Biochemist: The target is a DUF952 domain-containing protein: MPIDPTPTPSEPAFIYKIFSPADWATFQCDGLTHGSVLDQTDGFIHFSTIGQLQGTLDRHYATAAQIVLAEIDRTALNGSELCWESSRGGALFPHLYGSLPRSALRRHWILRPGSDGRYDVSAIG

The starting antibody Fv, numbered sequentially along each chain, is: VH: QVQLVQSGSELKKPGASVRISCKASGYTYKGGRINWVRQAPGQGLEWMGWIGLFRGETTYAQAFTGRFVFSLDTSVNTAYLQINSLEAGDTAVYYCARRGHYDDDPGDYWGQGTLVTVSS VL: QSALTQPPSASGSPGQSVTISCTGTSSDIGGYNYVSWYQQHPGSAPKLIIYEVSKRPSGVPDRFSGSKSGNTASLTVSGLQAEDEADYYCSSYTSSATTVFGGGTKLTVL

Folding the sequences together gives this model.
């Protein structure tokens, strides 16, 4: 299925996946992932750019005690499966219509919320 | 703004076929899934299954694994539900629906519904 | 596959609170934090009011709240208003990678 006609290709080299500890363990064990339950329900793996990451954490991970943040080399993914799609807010988010191989993983961080309950990702990127 | 616009109501005789269209307005279909949901008069919602927009893969609820066919035409940004060998019990409103993006403010997009009436 | 079980009706007076239950199994509600609630007024398509058990889309008043315990999800509507009179459906992701709906609850505002 062809790509939505989205704005042009100043796409970042790195995109970010937030894992639960359990999903991270499975990803490491299997060498690939088809995404979380949410991802599988939506039909694609959700990613964030570095600029979107804090917002995603605040909106959807406010109650999570721990996450694993994975930095993914976008160029190691199958480009025909990676689509930049509009949210209801109008921002473009990277969505992978395929599996995420461990070989695309560049770095990861194990993160816990700070004393204010927020994850601090200002040092990432 | 994303909207799903469905084809108009249909009046059919038993044994005929009908094809309901579901076209995205405001952007081109590119990914995710279109769900089909049936609601018989005075009854609740019944999930019929989905078609994946990226590869055209389908999943049908068990009750809908025979006469009901989902298809996709990306060149006209439209998903289809075809119902073959119509029976009186197929009289219902048929909705297409897709999930909004989880990324920042998820919600669902629903078509307005297509009434199919099957009577002799 | 059995549908999720909801009471067929519920009622309350303006300003009161009403809770609608939605009971499934460990293979759906109990196993996943992916429960949704939909409001449907007559003649209209359903509208999502709760996703992921307890989250509200933009524009949904905070008097709508969701929760779950074990295999039962709950929708609570507080501060009832006349416009809340509608049918309410729960739904859940299943271990078969499908979706199931509850039978629906007709909420009457007295």
């Amino acid at each position: 299925m062809p790509i939505d006609p989205t704005p042009t290709p100043s796409e970042p080299a790195f995109i970010y996946k937030i894992f639960s500890p359990a999903d991270w363990a499975t990803f490491q064990c299997d060498g690939l992932t088809h995404g979380s339950v949410l991802d599988q329900t939506d039909g694609f793996i959700h990613f964030s750019t570095i600029g979107q990451l804090q917002g995603t954490l605040d909106r959807h991970y406010a109650t999570a005690a721990q996450i694993v943040l994975a930095e993914i080399d976008r160029t190691a993914l199958n480009g025909s499966e990676l689509c930049w799609e509009s949210s209801r807010g109008g921002a473009l988010f990277p969505h992978l219509y395929g599996s995420l191989p461990r070989s695309a993983l560049r770095r990861h961080w194990i993160l816990r919320p700070g004393s204010d309950g927020r994850y601090d990702v200002s040092a990432i990127g | 703004q994303v909207q799903l616009v469905q084809s108009g109501s249909e009046l059919k005789k038993p044994g005929a076929s009908v094809r309901i269209s579901c076209k995205a307005s405001g952007y081109t279909y590119k990914g995710g899934r279109i769900n089909w949901v049936r609601q018989a008069p005075g009854q609740g919602l019944e999930w019929m299954g989905w078609i994946g927009l990226f590869r055209g893969e389908t999943t049908y609820a068990q009750a809908f694994t025979g006469r009901f066919v989902f298809s996709l035409d990306t060149s006209v940004n439209t998903a289809y539900l075809q119902i073959n060998s119509l029976e009186a019990g197929d009289t219902a409103v048929y909705y297409c629906a897709r999930r909004g993006h989880y990324d920042d403010d998820p919600g669902d997009y629903w078509g307005q519904g297509t009434l199919v009436t099957v009577s002799s | 596959q059995s549908a999720l079980t909801q009471p067929p009706s519920a009622s309350g007076s303006p300003g009161q609170s009403v809770t609608i239950s939605c009971t499934g199994t460990s293979s759906d509600i109990g196993g996943y934090n992916y429960v949704s609630w939909y409001q449907q007024h007559p003649g209209s398509a359903p509208k999502l009011i709760i996703y992921e058990v307890s989250k509200r889309p933009s524009g949904v008043p905070d008097r709508f709240s969701g929760s779950k315990s074990g295999n039962t999800a709950s929708l609570t509507v507080s501060g009832l208003q006349a416009e809340d009179e509608a049918d309410y459906y729960c739904s859940s992701y299943t271990s078969s990678a499908t979706t199931v709906f509850g039978g629906g609850t007709k909420l009457t505002v007295l």

Structural biologist: All structures and changes in binding here are computed predictions, not measurements.

Biochemist: What does H:G31S, in the heavy chain's CDR-H1, do?

Structural biologist: It is predicted to be damaging. The backbone of H:G31 hydrogen bonds to E85 (residues without a chain prefix are the target's). With serine, the antibody cannot be placed reliably, so there are no new contacts to compare. The loop may need glycine's small size or backbone freedom. The starting design remains the parent, the best so far and the basis for further replacements.

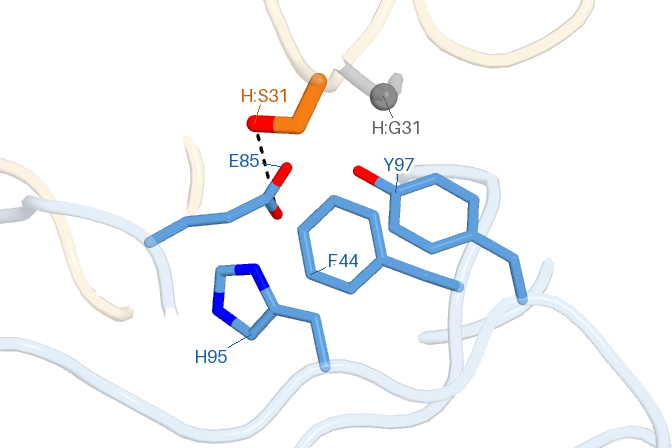
H:G31S is shown with target F44, E85, H95 and Y97, with the old side chain in gray, the new one in orange and target residues in blue. Here and below, any dashes link polar atoms that lie close in one sampled model; the text follows the consensus of the predictions, so the two can differ.

Biochemist: What about H:Y109G, in CDR-H3?

Structural biologist: The modelled interface holds about level. The tyrosine rests against R88, whereas glycine makes no lasting contact. Hydrogen bonds from H:R33 to T41 and H:D104 to R59 also disappear, while the backbone of H:D103 gains one to S87. The ring seems dispensable, but the variant is not adopted.

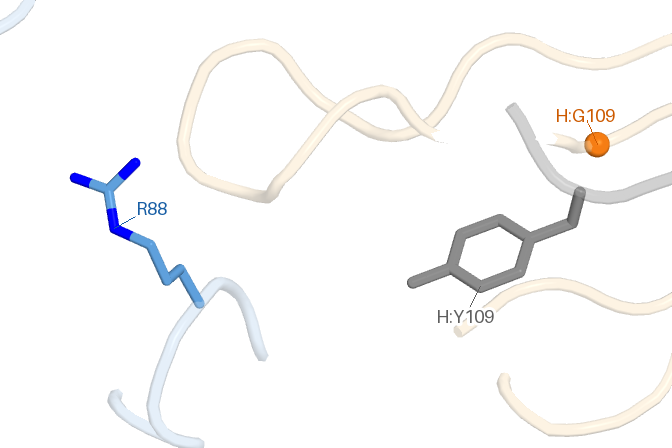
H:Y109G is shown beside target R88.

Biochemist: And H:Y102W, in the same loop?

Structural biologist: That is expected to enhance affinity. The tyrosine lies against L38, H46 and H60 and hydrogen bonds to H60. Tryptophan keeps that packing and reaches Y61, trading the bonds to H60 for a backbone hydrogen bond to D42. Its broader ring plausibly covers this largely aromatic patch better.

The antibody also shifts, so the gain may not be purely local. H:K30 meets Y97 and H:G32 bonds to the D42 backbone, while hydrogen bonds from H:G31 to E85, H:R33 to T41 and H:H101 to S86 are lost. This variant becomes the parent.

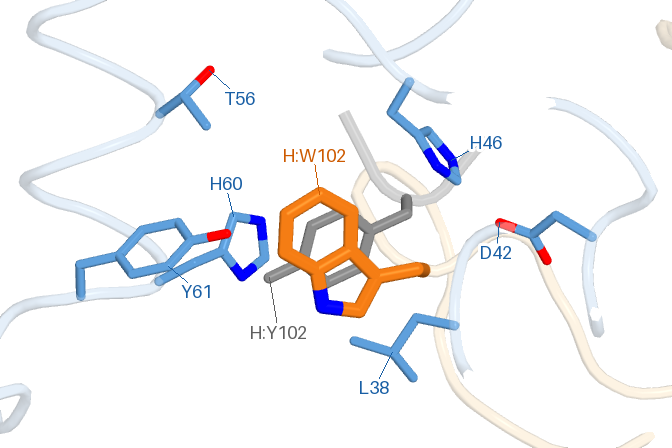
H:Y102W is shown among target L38, D42, H46, T56, H60 and Y61.

Biochemist: How does H:K30P + H:R33H, in CDR-H1, fare?

Structural biologist: The modelled interface improves. H:K30 touches C83 and Y97, with backbone hydrogen bonds to E85 and Y97, whereas proline simply leans on E85. H:R33 bonds to the Q40 backbone and touches T41; histidine bonds to the T41 backbone and nestles along T41, D42 and G43.

The binder moves again, restoring the H:G31 bond to E85 and bringing H:H101 against H95 and H:W102 against T56. It gives up the backbone bonds of H:G32 and H:W102 to D42, and a salt bridge from H:D103 to R59. Proline may stiffen the loop and the compact histidine may fit the target's surface more closely, but neither can be credited alone. Both carry forward.

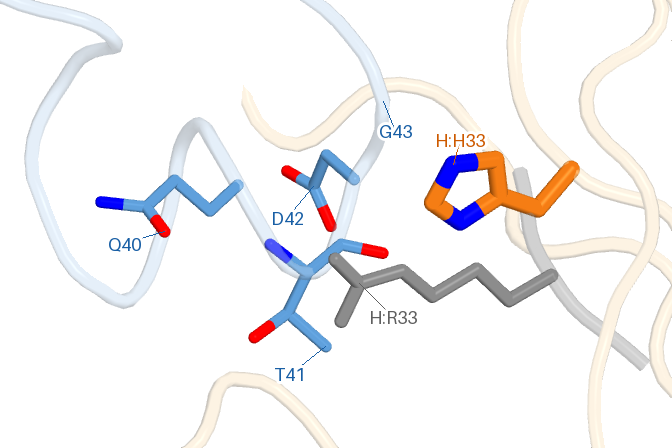
H:R33H is shown with target Q40, T41, D42 and G43.

Biochemist: What happens with H:W102E?

Structural biologist: It is expected to reduce affinity. In the parent, tryptophan contacts L38, H46, T56, H60 and Y61 and hydrogen bonds to H60. Glutamate leaves that patch for S87. H:H101 loses its contact with S87, H:P30 parts from E85, and H:D103 no longer bonds to H46. A carboxylate is costly to bury, which probably makes it a poor occupant of this site. The parent keeps tryptophan.

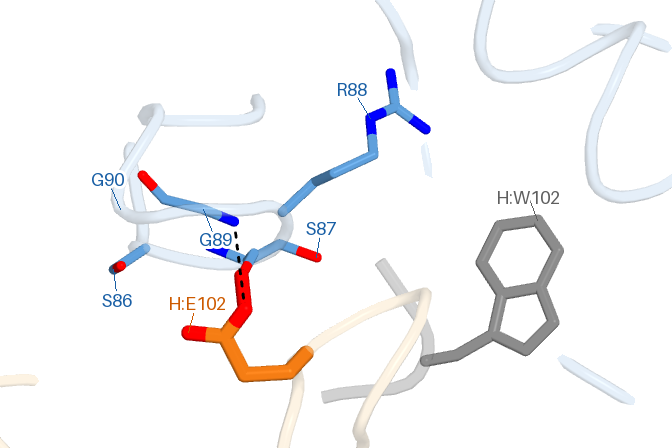
H:W102E is shown near target S86, S87, R88, G89 and G90, with the old binder superimposed on the new pose.

Biochemist: And leucine there, H:W102L?

Structural biologist: Leucine is predicted to be tolerated. It retains the packing against L38 and the backbone hydrogen bond to H60, though it lacks the ring's other contacts and H:G31 loses its bond to E85. Taken together, the variants here suggest that nonpolar character matters more than ring size. The parent is unchanged.

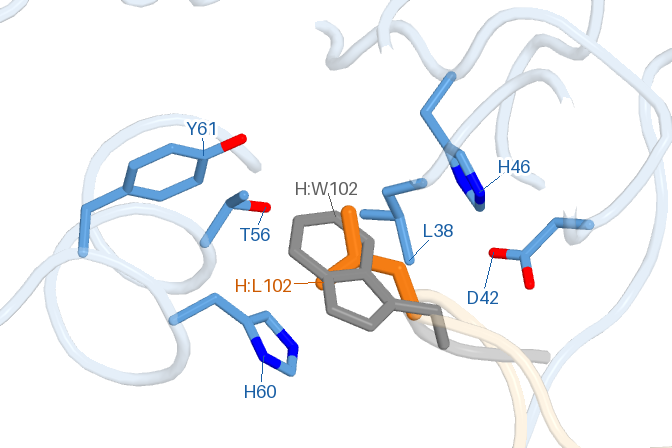
H:W102L is shown among target L38, D42, H46, T56, H60 and Y61.

Biochemist: What about changing both heavy and light chains, with H:R55W + L:Y34F?

Structural biologist: The modelled interface deteriorates. H:R55, in CDR-H2, forms a salt bridge with E81 and a hydrogen bond to the Y97 backbone; tryptophan keeps only the latter. In CDR-L1, L:Y34 touches L38, and phenylalanine adds V37 and T41.

Elsewhere, gains such as a salt bridge from H:D105 to R88 come with lost hydrogen bonds to E85, H60 and R59. Removing the charge pair with E81 is a plausible cause, although the replacements are not separated. Neither is kept.

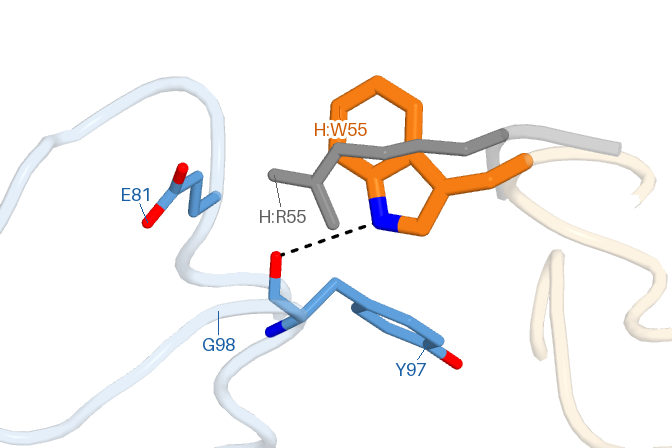
H:R55W is shown with target E81, Y97 and G98.

Biochemist: How does H:Y27R + L:Y34R turn out?

Structural biologist: It is predicted to be severely damaging. In the parent, H:Y27 of CDR-H1 has no stable contact with the target, and L:Y34 lies against L38. The variant yields no trustworthy binding arrangement. A charge beside that leucine could be unfavorable, or losing H:Y27 could unsettle its loop, but the cause is unresolved. Both tyrosines stay.

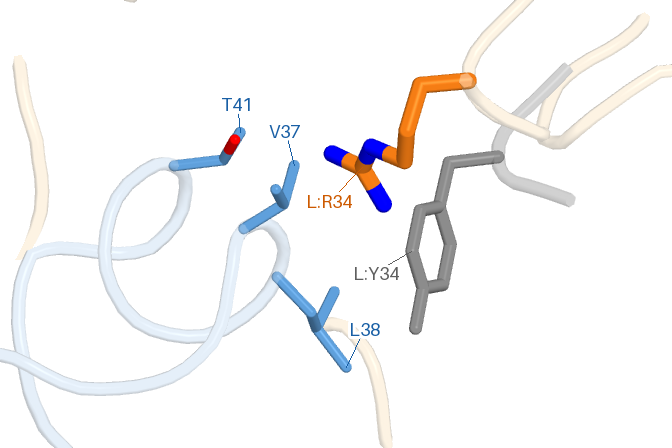
L:Y34R is shown with target V37, L38 and T41.

Biochemist: And H:P30H + L:S95E?

Structural biologist: This pair is expected to reduce affinity. Locally, little changes: histidine leans on E85 as proline does, and the glutamate in CDR-L3 only grazes V37, like the serine. Farther away, H:H33 gains a bond to the G43 backbone, and H:H101 exchanges S87 for D42 and H46. H:W102 loses its backbone bond to H60, and H:D103 its bond to H46. That disturbance of CDR-H3 may be the cost, though it cannot be assigned to either replacement. The parent stands.

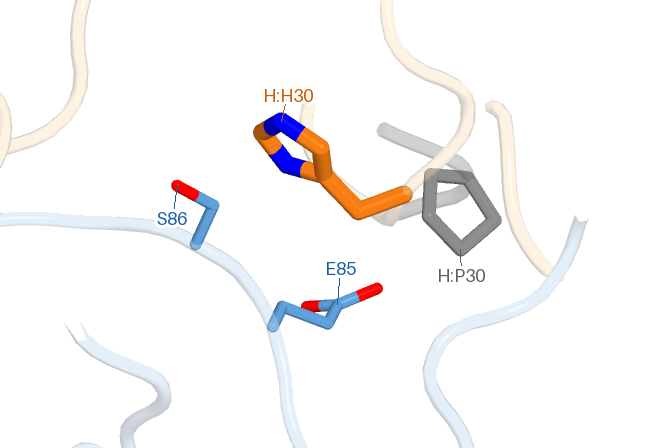
H:P30H is shown beside target E85 and S86.

Biochemist: What does H:R55I do?

Structural biologist: The modelled interface deteriorates sharply. No dependable placement emerges, and isoleucine's side chain can supply neither the salt bridge to E81 nor the hydrogen bond to the Y97 backbone. Together with the tryptophan variant, this suggests that the site favors a long, positively charged hydrogen bond donor. Arginine is retained.

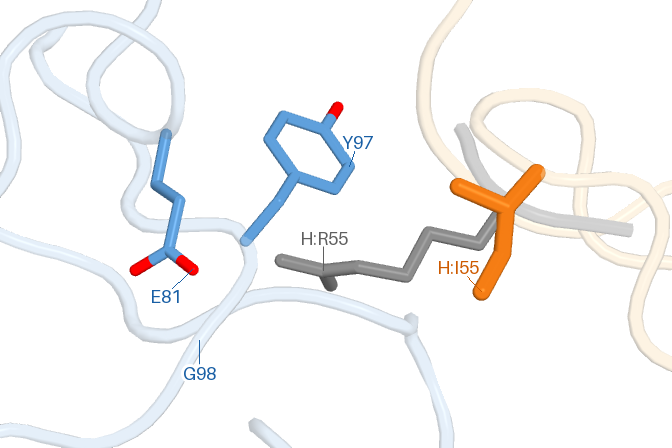
H:R55I is shown with target E81, Y97 and G98.

Biochemist: What about H:L53T, also in CDR-H2?

Structural biologist: It is predicted to be strongly advantageous. Neither leucine nor threonine makes a persistent contact with the target, so direct contacts do not explain it. The differences appear in CDR-H1: H:P30 moves from E85 to C83 and Y97, H:H33 gains a backbone-to-backbone hydrogen bond with D42, and H:G31 loses its bond to E85. A smaller, more polar residue may let the neighboring loop settle differently. This variant is the new parent.

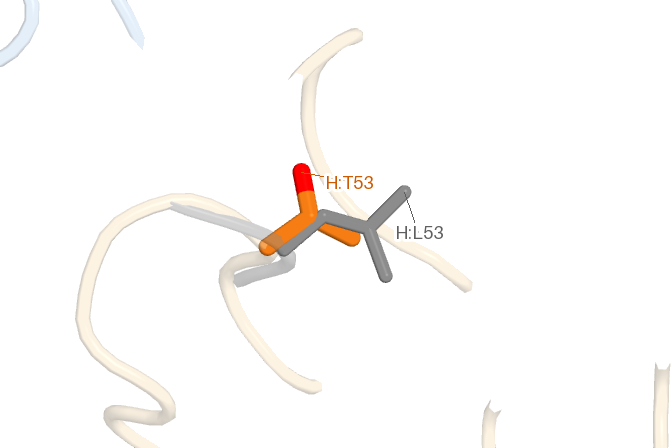
H:L53T is shown with no target residue near enough to draw.

Biochemist: How does H:D103H, in CDR-H3, compare?

Structural biologist: Expected affinity is about the same. Aspartate hydrogen bonds to H46 and H95 and sits against F93 and H95. Histidine gives up H95 but bonds to H46, packs against H46 and F93, and preserves the backbone bond to R59. Nearby, H:H101 loses E85 while H:G31 regains it, among other exchanges. Either polar side chain seems able to partner H46. The parent keeps aspartate.

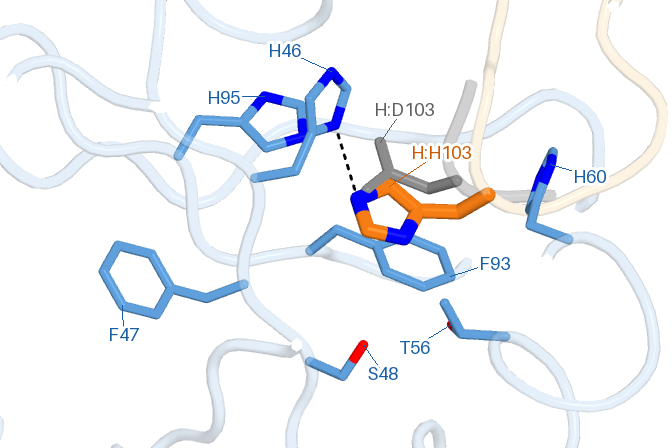
H:D103H is shown among target residues including H46, H60, F93 and H95.

Biochemist: And L:Y93D, in CDR-L3?

Structural biologist: It is predicted to be tolerated. Tyrosine contacts L38 and T41 and hydrogen bonds to D42, while aspartate touches only T41. CDR-H3 also loses some contacts with E85, S86 and H60, but H:G31 bonds to E85 and L:Y34 reaches V37. Those gains may compensate, or the tyrosine may contribute less than its contacts imply. The replacement is not carried forward.

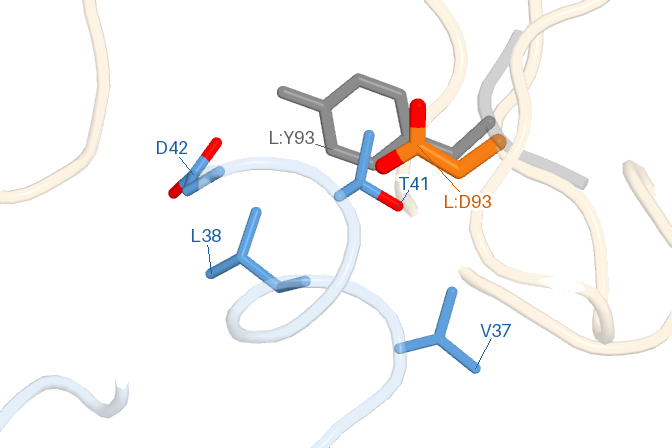
L:Y93D is shown with target V37, L38, T41 and D42.

Biochemist: What comes of H:D104E, in CDR-H3?

Structural biologist: The modelled interface neither improves nor deteriorates appreciably. Aspartate rests against F93; the longer glutamate lies against S87 instead and bonds to it through its backbone, while H:G31 recovers its bond to E85. Neither acid forms a salt bridge, and the trade looks even. The parent stays as it is.

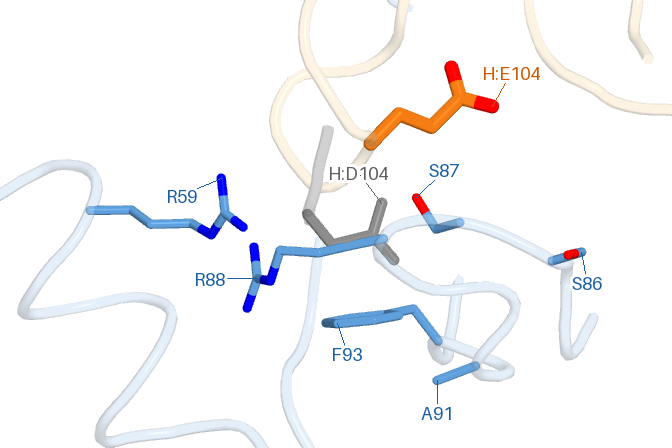
H:D104E is shown with target R59, S86, S87, R88, A91 and F93.

Biochemist: What about L:T98S, in CDR-L3?

Structural biologist: No real change in affinity is expected. Both threonine and serine only brush T41, so removing a methyl group at this fringe probably matters little. Threonine remains.

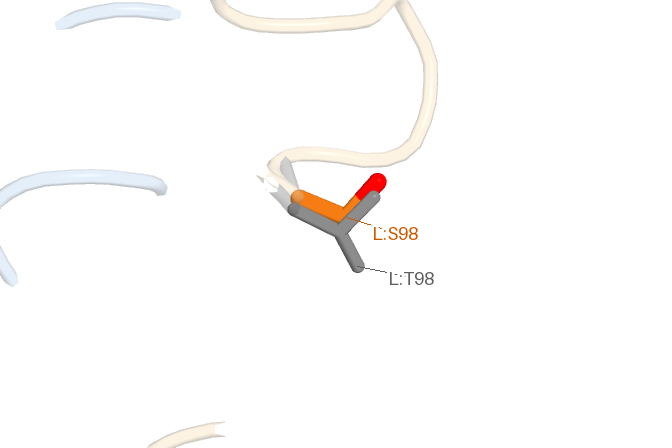
L:T98S is shown without target residues, none being close enough to draw.

Biochemist: And H:D104W?

Structural biologist: Tryptophan is predicted to be tolerated. It keeps the contact with F93, spreads over Q52, G55 and R59, and hydrogen bonds to T56 and, through its backbone, R59. The contacts do not explain why this wider footprint brings no clear gain. The parent is retained.

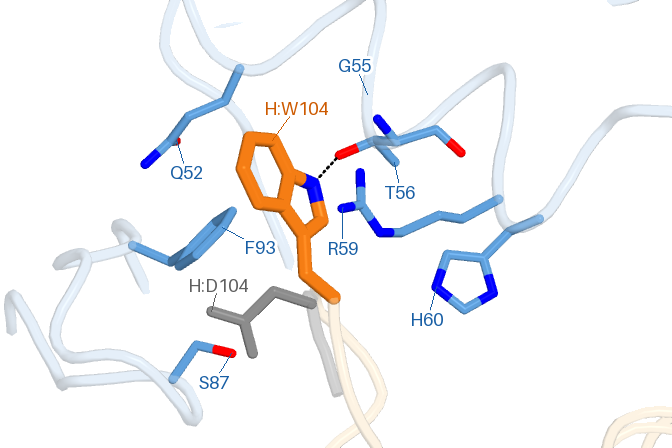
H:D104W is shown among target residues including Q52, G55, T56, R59 and F93.

Biochemist: Which design is best overall?

Structural biologist: The one carrying H:K30P + H:R33H + H:L53T + H:Y102W. It is predicted to be far better than the start, and its interface is modelled with confidence.

Its sequence is: VH: QVQLVQSGSELKKPGASVRISCKASGYTYPGGHINWVRQAPGQGLEWMGWIGTFRGETTYAQAFTGRFVFSLDTSVNTAYLQINSLEAGDTAVYYCARRGHWDDDPGDYWGQGTLVTVSS VL: QSALTQPPSASGSPGQSVTISCTGTSSDIGGYNYVSWYQQHPGSAPKLIIYEVSKRPSGVPDRFSGSKSGNTASLTVSGLQAEDEADYYCSSYTSSATTVFGGGTKLTVL

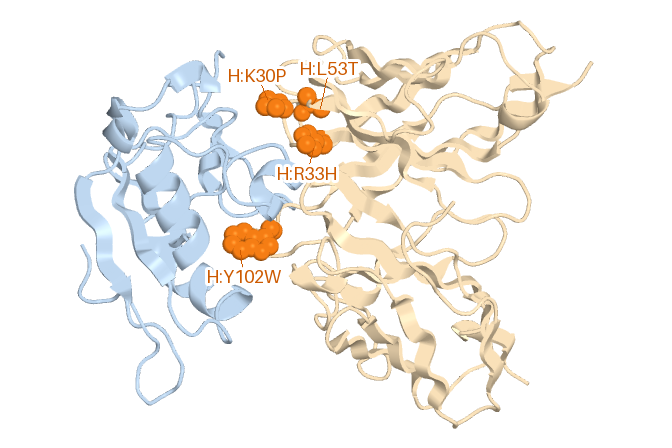
The whole final complex is shown with the target in pale blue, the binder in pale orange and the side chains that differ from the start as orange spheres.

Biochemist: So what does this target want from a binder?

Structural biologist: The predictions favor an interface led by the heavy chain, with a hydrophobic side chain, tryptophan or leucine, at H:102 beside L38 and H60, and arginine at H:55 to pair with E81. In CDR-H1 they favor glycine at H:31, with proline at H:30 and histidine at H:33 as a pair, meeting Y97 and the stretch from T41 to G43. Threonine at H:53 appears to help indirectly. Aspartate or histidine at H:103 can bond to H46, while the light chain covers V37, L38 and T41.

There is latitude at H:104, H:109, L:93 and L:98, where the replacements tried make little difference. The predictions argue against glutamate at H:102, serine at H:31 and a nonpolar residue at H:55, as well as the combinations H:Y27R + L:Y34R and H:P30H + L:S95E.